# Designing a minibinder for a prohead serine protease domain-containing protein

The target is a prohead serine protease domain-containing protein from Moraxellaceae.

Target sequence: MPMTDSNIRFATGKNPRAAYQFTGYAVKWDSVNTYGEQFARGAFAELISQVNSRAKSVYMYYNHGWRDFMDTPIRRRIGKWVRLEEDDVGLKVTGELTANLSIAEDVKAMMTHGTIDGLSICFYPVAPMDYEELSDRIIIKRADLYEISIVDEPSDRAARIESDHSIDAIESEADATRMLGTLGMSESQARSFLGKLDDILHPKPSEETLSLSRALAHLEL

Starting binder: MSNLSEDDEELKELIKKAKRLIYRFASNGGKMSEEDFDEMAEIRKKVFEEFDVDPEEFIIFLFSV

Co-folded model of the target and the binder:
């Protein structure tokens, strides 16, 4: 069962870890990658259970750096995955880059600038392999992951870091309006929503309530 | 995925074929038929001879997407 739908939290704190955290989709169910592979929802359920129980770790690299045969900084793990979960869209991931690690700072700079935003998985077929072969693609129903990389050119064009989906990045009504816009609201709908939310959170006494309160104060029994 | 050429497209198709053989191997409890073994050997040979990719490094590439 995925996490309970969270209440939206508007955070403006300067938590150092939040500045290094990001979300994205490592896999989207509706996407077929360049090798004709598609992942069914549920394909990562066993993996997620193993990660949650700490029976397994999924590593974070840049451009699958573990495959580089030279002993260079690109081979280093650049962060960690703090949450993996499946939703209606795909395998949603929350990552945290390692602050003050030179290559992780470079990657953060590129992500912040928007010059890279791709994610790519390195998965194992799990024996017994659960898949369905169709004429034009293969649907993978059970997979294991060694790592998820941040990459320059992902093989699944839909696997992307979500551009600024951190609630902590919302610092103004304009930021909130912009985020609501990415969820499909028009600018006017978003402003109306935020105004109604403010009324709910900061209710004002009605004229009727004020009149009754004054009347009761005079009775003093 | 960018920088594709005719050679890149041929290599991509070889990767697709090899991935399918690995999936069948995994679904068969870690057994590979003689036909699939021969096909994988042909692919690894072709990858080495035509694309100068080390056959063992080729196997490693098969796990990335």
């Amino acid at each position: 069962m995925p996490m309970t739908d969270s209440n939206i939290r508007f955070a403006t704190g300067k938590n150092p870890r939040a500045a290094y955290q990001f979300t994205g989709y490592a896999v989207k169910w509706d996407s077929v990658n360049t090798y004709g592979e598609q992942f069914a929802r549920g394909a990562f359920a066993e993996l997620i259970s193993q990660v949650n129980s700490r029976a397994k770790s999924v590593y974070m690299y840049y451009n699958h750096g573990w495959r580089d045969f030279m002993d260079t900084p690109i081979r280093r793990r650049i962060g960690k995955w703090v949450r993996l979960e499946e939703d209606d869209v795909g395998l949603k991931v929350t990552g945290e880059l390692t602050a003050n690690l030179s290559i992780a700072e470079d990657v953060k700079a590129m992500m912040t600038h928007g010059t890279i935003d791709g994610l790519s998985i390195c998965f194992y077929p799990v024996a017994p392999m659960d898949y369905e072969e169709l004429s034009d693609r293969i649907i993978i129903k059970r997979a294991d992951l060694y790592e998820i990389s941040i990459v320059d050119e992902p093989s699944d064009r839909a696997a992307r870091i979500e551009s600024d989906h951190s609630i902590d990045a919302i610092e103004s009504e304009a930021d909130a309006t912009r985020m609501l816009g990415t969820l499909g609201m028009s600018e006017s709908q978003a402003r109306s929503f935020l105004g109604k939310l403010d009324d709910i959170l900061h209710p004002k006494p009605s004229e009727e309530t004020l009149s009754l309160s004054r009347a009761l104060a005079h009775l003093e029994l | 995925m960018s920088n594709l050429s005719e050679d890149d497209e041929e290599l991509k198709e070889l990767i697709k074929k090899a991935k399918r053989l690995i999936y069948r191997f995994a679904s068969n409890g870690g057994k590979m038929s003689e036909e699939d073994f021969d096909e994988m050997a042909e692919i690894r040979k072709k990858v080495f001879e035509e694309f100068d990719v080390d056959p063992e490094e080729f196997i490693i590439f098969l796990f990335s997407v």

All structures and binding effects here are computed predictions, not measurements.

## Round 1: K12F+K16W

K12F+K16W, in the binder's first helix, is predicted to disfavor binding relative to the starting design, our initial reference. Binder Lys12 and Lys16 lie against target Thr34 and Tyr35, and with aromatics in their place no reliable complex emerges. The rings may be too bulky for this loop, though either could be responsible.

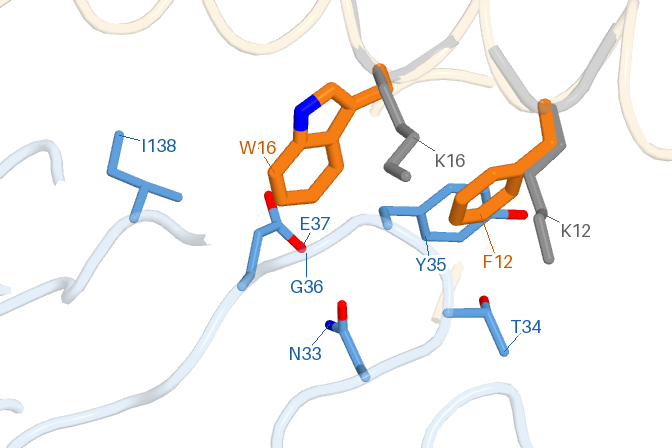
K16W+K12F overlaid on the earlier pose near target Thr34 and Tyr35, with old side chains gray, new ones orange and target residues blue. The close-ups each come from a single predicted structure, whose polar contacts are dashed; some don't hold up in repeat predictions, and the text doesn't count them.

## Round 2: R20Y+F63W

Predicted binding strength for R20Y+F63W is lower than for the reference. Binder Arg20 hydrogen-bonds to the backbone of target Tyr35, while Phe63, in the third helix, pairs its backbone with target Phe123 and rests on Tyr124 and Pro125. The variant has no dependable pose, so both anchors stay unchanged.

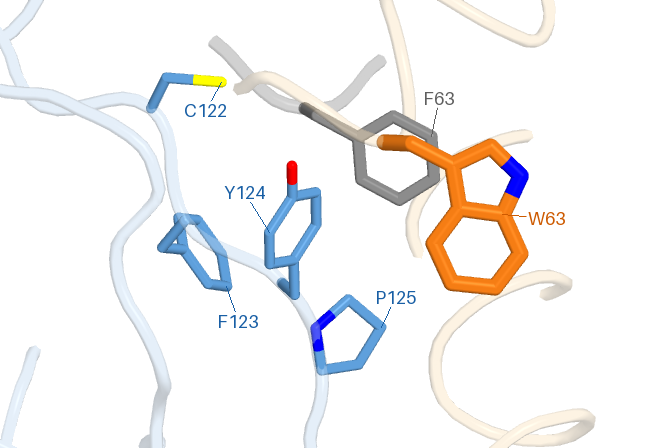
F63W overlaid on the earlier pose beside target Phe123, Tyr124 and Pro125.

## Round 3: K19R+I60H

K19R+I60H versus the reference: the variant is predicted to bind much tighter. Binder Arg19 keeps the lysine's salt bridge to target Glu37 and its contact with Tyr35, and neighboring Arg20 now bridges to Glu37 too. His60 sits against target His64 and Trp66, where isoleucine met Trp66 and Arg67. Better charge pairing plausibly helps, but the mutations cannot be credited separately. Both enter the reference.

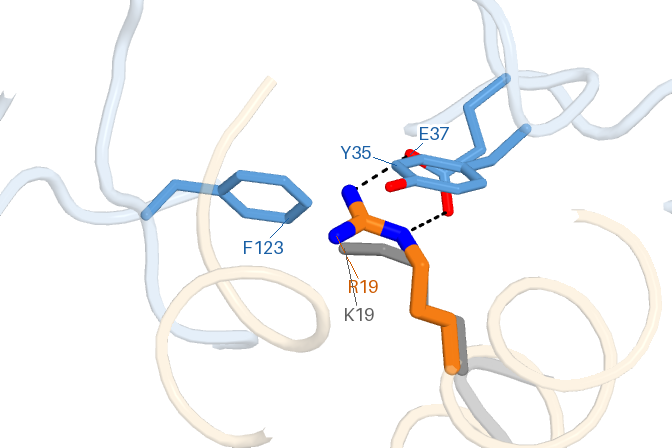
K19R with target Tyr35, Glu37 and Phe123.

## Round 4: K12M+D54Y+V65K

With K12M+D54Y+V65K, modelled binding weakens. Binder Met12 gains packing on target Tyr35, but Tyr54 forfeits the aspartate's salt bridge to target Arg67, and the pose moves. The terminal Val65 nestles among target Asn33, Tyr35, Ile121 and Phe123, with backbone hydrogen bonds to Ser120 and Ile121. Lysine loses this grip, perhaps because a long, charged chain suits that largely hydrophobic niche poorly. The reference stands.

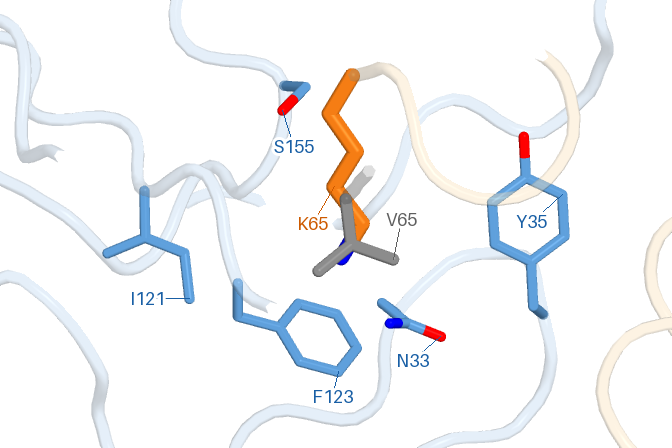
V65K near target Tyr35, Ile121 and Phe123, with the old binder overlaid on the new pose.

## Round 5: L4Q+Y23F+S64T

L4Q+Y23F+S64T is predicted to favor binding. Binder Phe23 gives up the tyrosine's hydrogen bond to target Glu37 but still packs against Phe123, Met129, Tyr131, Ile138 and Ile140, suggesting that the ring matters more than the hydroxyl. Binder Thr64, with its extra methyl, reaches target Cys122 as well as His64, while position 4 makes no lasting contact either way. Binder Phe25 also picks up target Val126. All three mutations carry forward.

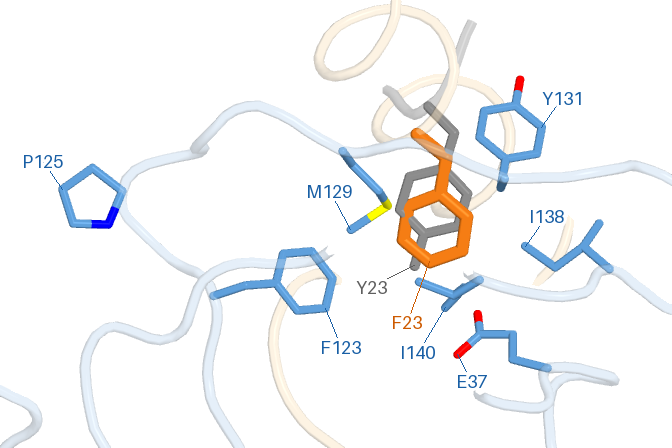
Y23F among target Glu37, Phe123, Met129, Tyr131, Ile138 and Ile140.

## Round 6: S5H+A26I+F61W

Computed binding strength for S5H+A26I+F61W falls far below the reference. Binder Ala26 shares a backbone hydrogen bond with target Met129, whereas Ile26 only grazes it, and neither His5 nor Trp61 engages the target. The binder shifts, pulling Lys12 and Phe25 off their partners. Isoleucine may crowd a close approach, though the larger ring at 61 could also contribute. We keep the reference.

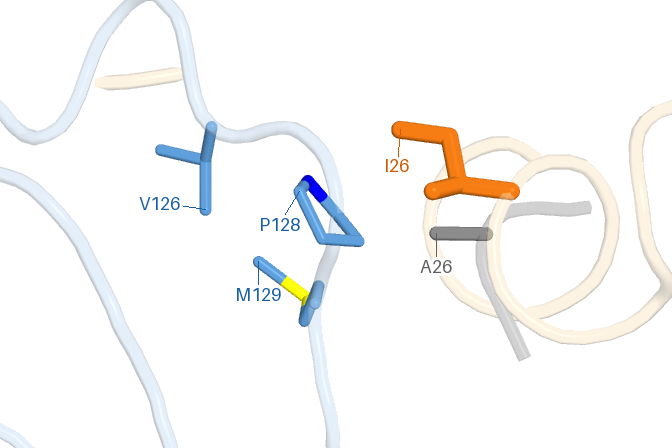
A26I near target Val126, Pro128 and Met129, with the old binder overlaid on the new pose.

## Round 7: N3K+K12L+I59V

N3K+K12L+I59V versus the reference: they are predicted to bind about equally. Binder Leu12 covers target Thr34 and Tyr35 as lysine does, so the charge there seems dispensable. The shorter Val59 no longer reaches target Arg67, and position 3 stays clear of the target. None is adopted.

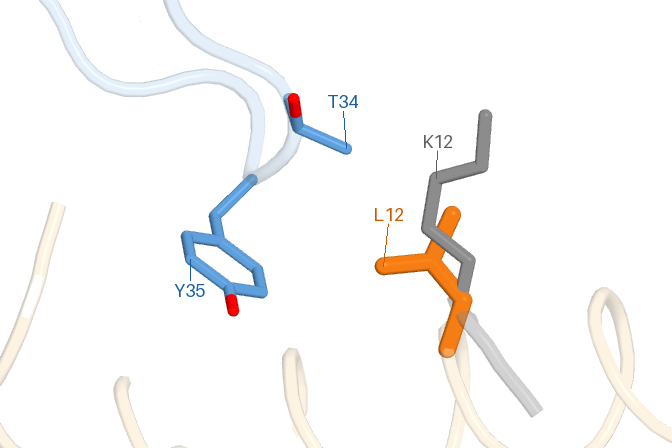
K12L against target Thr34 and Tyr35.

## Round 8: I15V+R19H+F63W

With I15V+R19H+F63W, predicted binding weakens sharply, and the reference stays. No credible pose remains to inspect. Binder Ile15 and Arg19 both lean on target Tyr35, and the shorter, mostly neutral histidine is unlikely to replace arginine's salt bridge to Glu37. Trp63 has again accompanied a lost pose, hinting that it is too large beside target Phe123, although it is never tested alone.

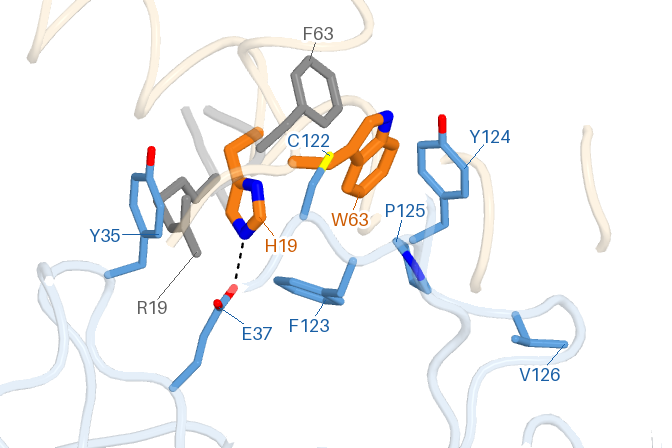
F63W and R19H with target Tyr35, Glu37, Phe123 and Tyr124.

## Round 9: S27N+V65I

S27N+V65I, within the binding region, is expected to disfavor binding. Binder Ile65 keeps the backbone bonds to target Ser120 and Ile121 and extends to Phe39 and Phe123. Asn27 retains serine's contact with target Tyr131 and hydrogen-bonds to the Met129 backbone, while binder Ala26 loses its own bond there as the pose shifts. These contacts do not readily explain the decline. The reference is unchanged.

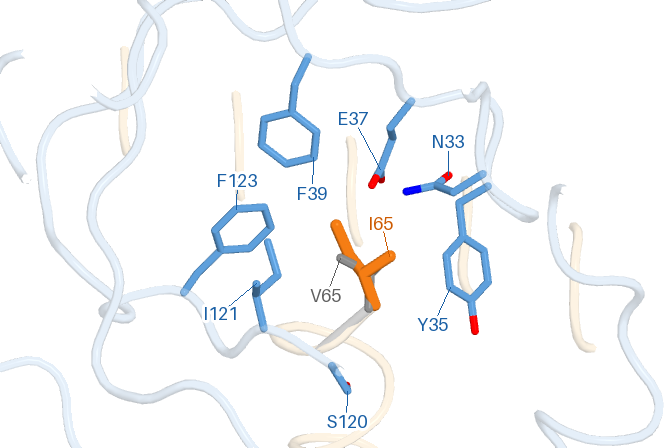
V65I among target Asn33, Phe39, Ser120, Ile121 and Phe123.

## Round 10: K16F+F25M

Modelled binding strength for K16F+F25M is much lower than for the reference, which we retain. The mutations alter binder Lys16, on target Tyr35, and remove the Phe25 ring from target Val126. No convincing complex forms. This echoes the earlier aromatic at position 16, suggesting a need for flexibility there, but Met25 may share the blame.

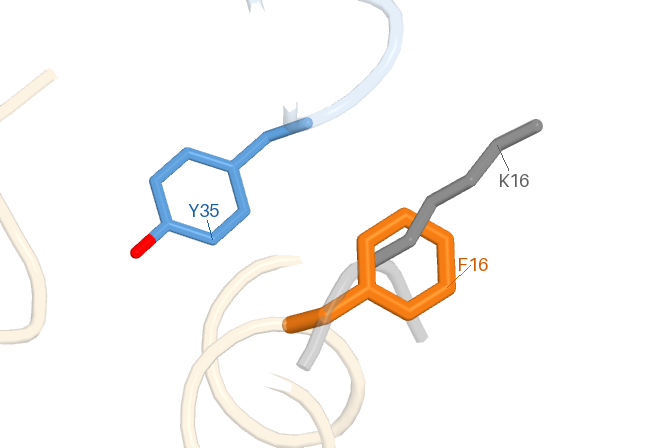
K16F beside target Tyr35.

## Round 11: K16R+F61L+V65I

K16R+F61L+V65I versus the reference: the variant is predicted to bind more weakly and is set aside. Binder Arg16 preserves the packing on target Tyr35, Leu61 finds target Ile161, and Ile65 again reaches Phe39. However, the binder moves, and Phe25 and Ala26 lose their hold on target Val126 and Met129. Both Ile65 variants shift this way from Met129, so one extra carbon may be enough to reseat the binder.

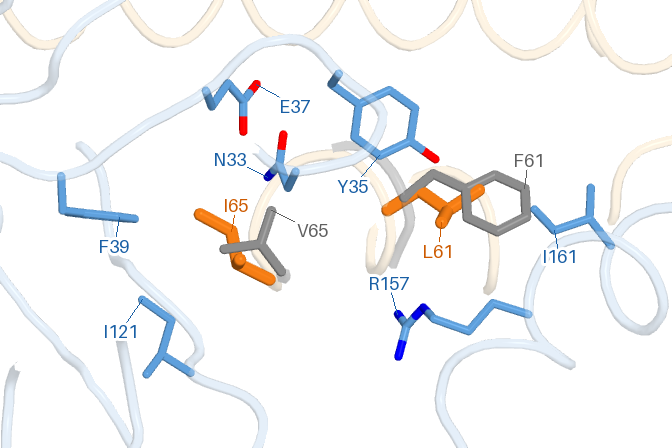
V65I and F61L near target Phe39, Ile121 and Ile161, with the old binder overlaid on the new pose.

## Round 12: F23L+E56V+V65S

With F23L+E56V+V65S, computed binding drops steeply. Binder Leu23 still touches target Met129 and Ile138 but loses Phe123, Tyr131 and Ile140. Val56 cannot form glutamate's salt bridge to target Arg67, and Ser65 keeps a backbone bond to Ile121 without valine's packing. The pose shifts, and underfilling two hydrophobic sites is a plausible cause. Nothing carries forward.

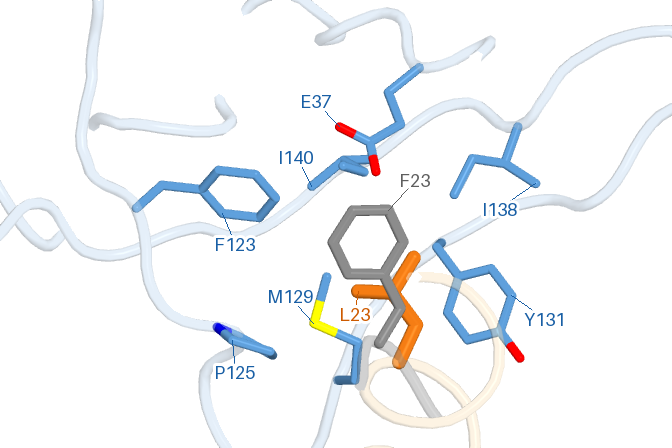
F23L among target Phe123, Met129, Tyr131, Ile138 and Ile140.

## Round 13: E57K+H60L

E57K+H60L, in the third helix, is predicted to strongly disfavor binding. In the reference, binder His60 rests on target Phe69, which Glu57 just brushes. Leu60 merely skims Trp66 and Arg67, Lys57 finds no partner, and the displaced binder again releases Val126 and Met129. Histidine's polar ring may suit this region better than an aliphatic chain, consistent with round 3, but the charge reversal confounds that reading. The reference holds.

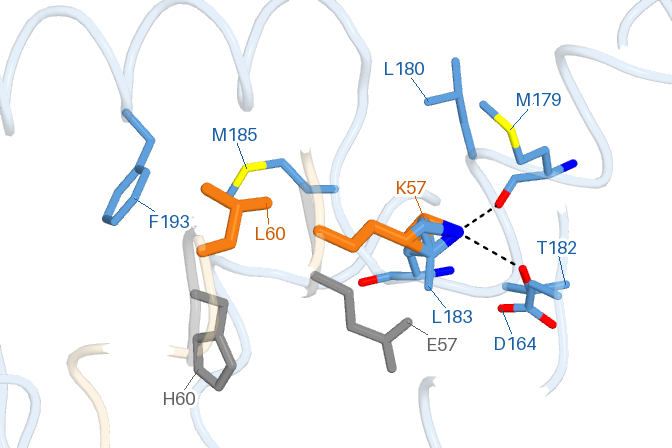
H60L and E57K with target Asp164, Met179, Leu183 and Phe193, the old binder overlaid on the new pose.

## Round 14: E6P+K12L+I22N

Predicted binding strength for E6P+K12L+I22N is higher than for the reference. Binder Pro6 packs on target Tyr35, where glutamate had no stable contact, and the N-terminus joins in: Met1 lies on target Arg67 and Asp68, and the Ser2 backbone bonds to Arg67. Leu12 keeps lysine's partners, Asn22 drops a marginal contact with target Val126, and the shifted pose sacrifices Ala26's bond to Met129. Proline may stiffen the tail helpfully, though its effect is not isolated. This becomes the reference.

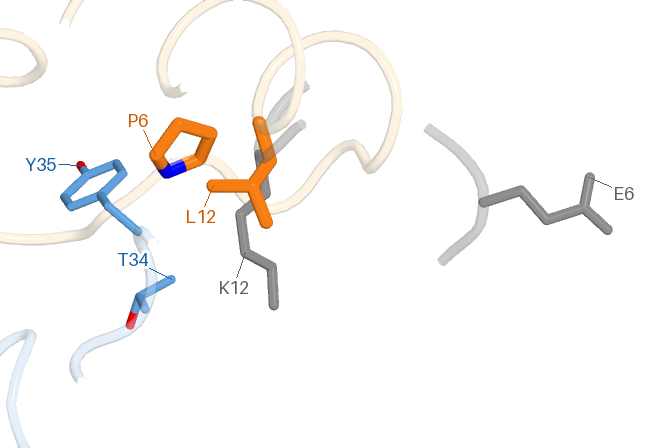
K12L and E6P beside target Thr34 and Tyr35.

## Round 15: S2A+K16M+E56V

S2A+K16M+E56V versus the reference: predicted binding is about the same. Binder Ala2 keeps the backbone bond to target Arg67, Val56 packs on that arginine as glutamate now does, and the flexible Met16 still lies on Tyr35. As the pose adjusts, binder Phe23 trades target Met129 for Ala127 and Pro128, and Asn3 loses a hydrogen bond to Ser120. The mutations are not retained.

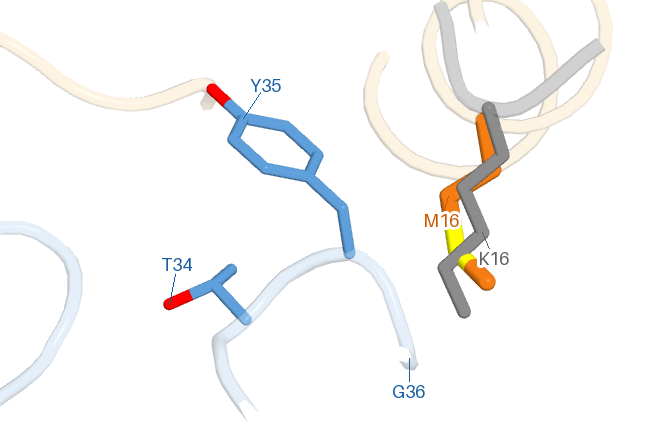
K16M near target Thr34, Tyr35 and Gly36.

## The final design

The best design comes from round 14 and carries L4Q+E6P+K12L+K19R+I22N+Y23F+I60H+S64T. It has a confidently modelled interface and is predicted to bind far better than the start.

Final binder: MSNQSPDDEELLELIKKARRLNFRFASNGGKMSEEDFDEMAEIRKKVFEEFDVDPEEFIHFLFTV

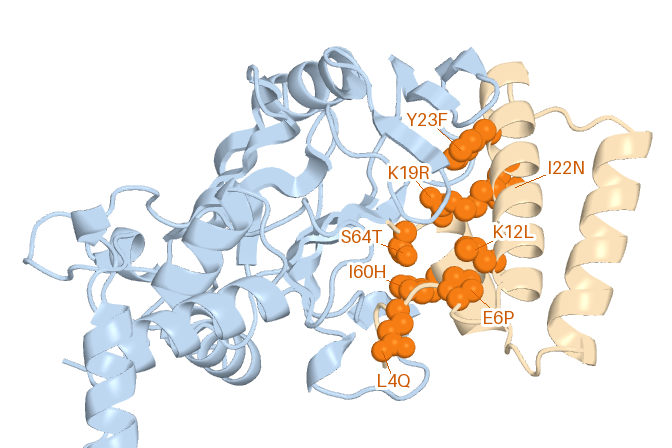
The final complex, with the target pale blue, the binder pale orange and side chains changed from the start as orange spheres.

## What the target wants

With the caveat that mutations were always tested in groups, the predictions favor a first helix that covers target Thr34 and Tyr35 with leucine or lysine at 12, isoleucine at 15 and a flexible chain at 16. Arg19 pairs with target Glu37, and Arg20 holds the Tyr35 backbone. Phe23 fills the hydrophobic patch around target Phe123, Tyr131 and Ile138, supported by Phe25 and small residues at 26 and 27.

At the binder's C-terminal end, they favor His60 near target Arg67, followed by Phe63, Thr64 and Val65 along the Ser120–Phe123 strand. At the N-terminus, the preferred design places Pro6 on target Tyr35 and its first residues on Arg67.

The predictions argue against aromatics at binder position 16, tryptophan at 63, shorter side chains at 19 or 23, leucine at 60, and lysine, serine or even isoleucine at 65.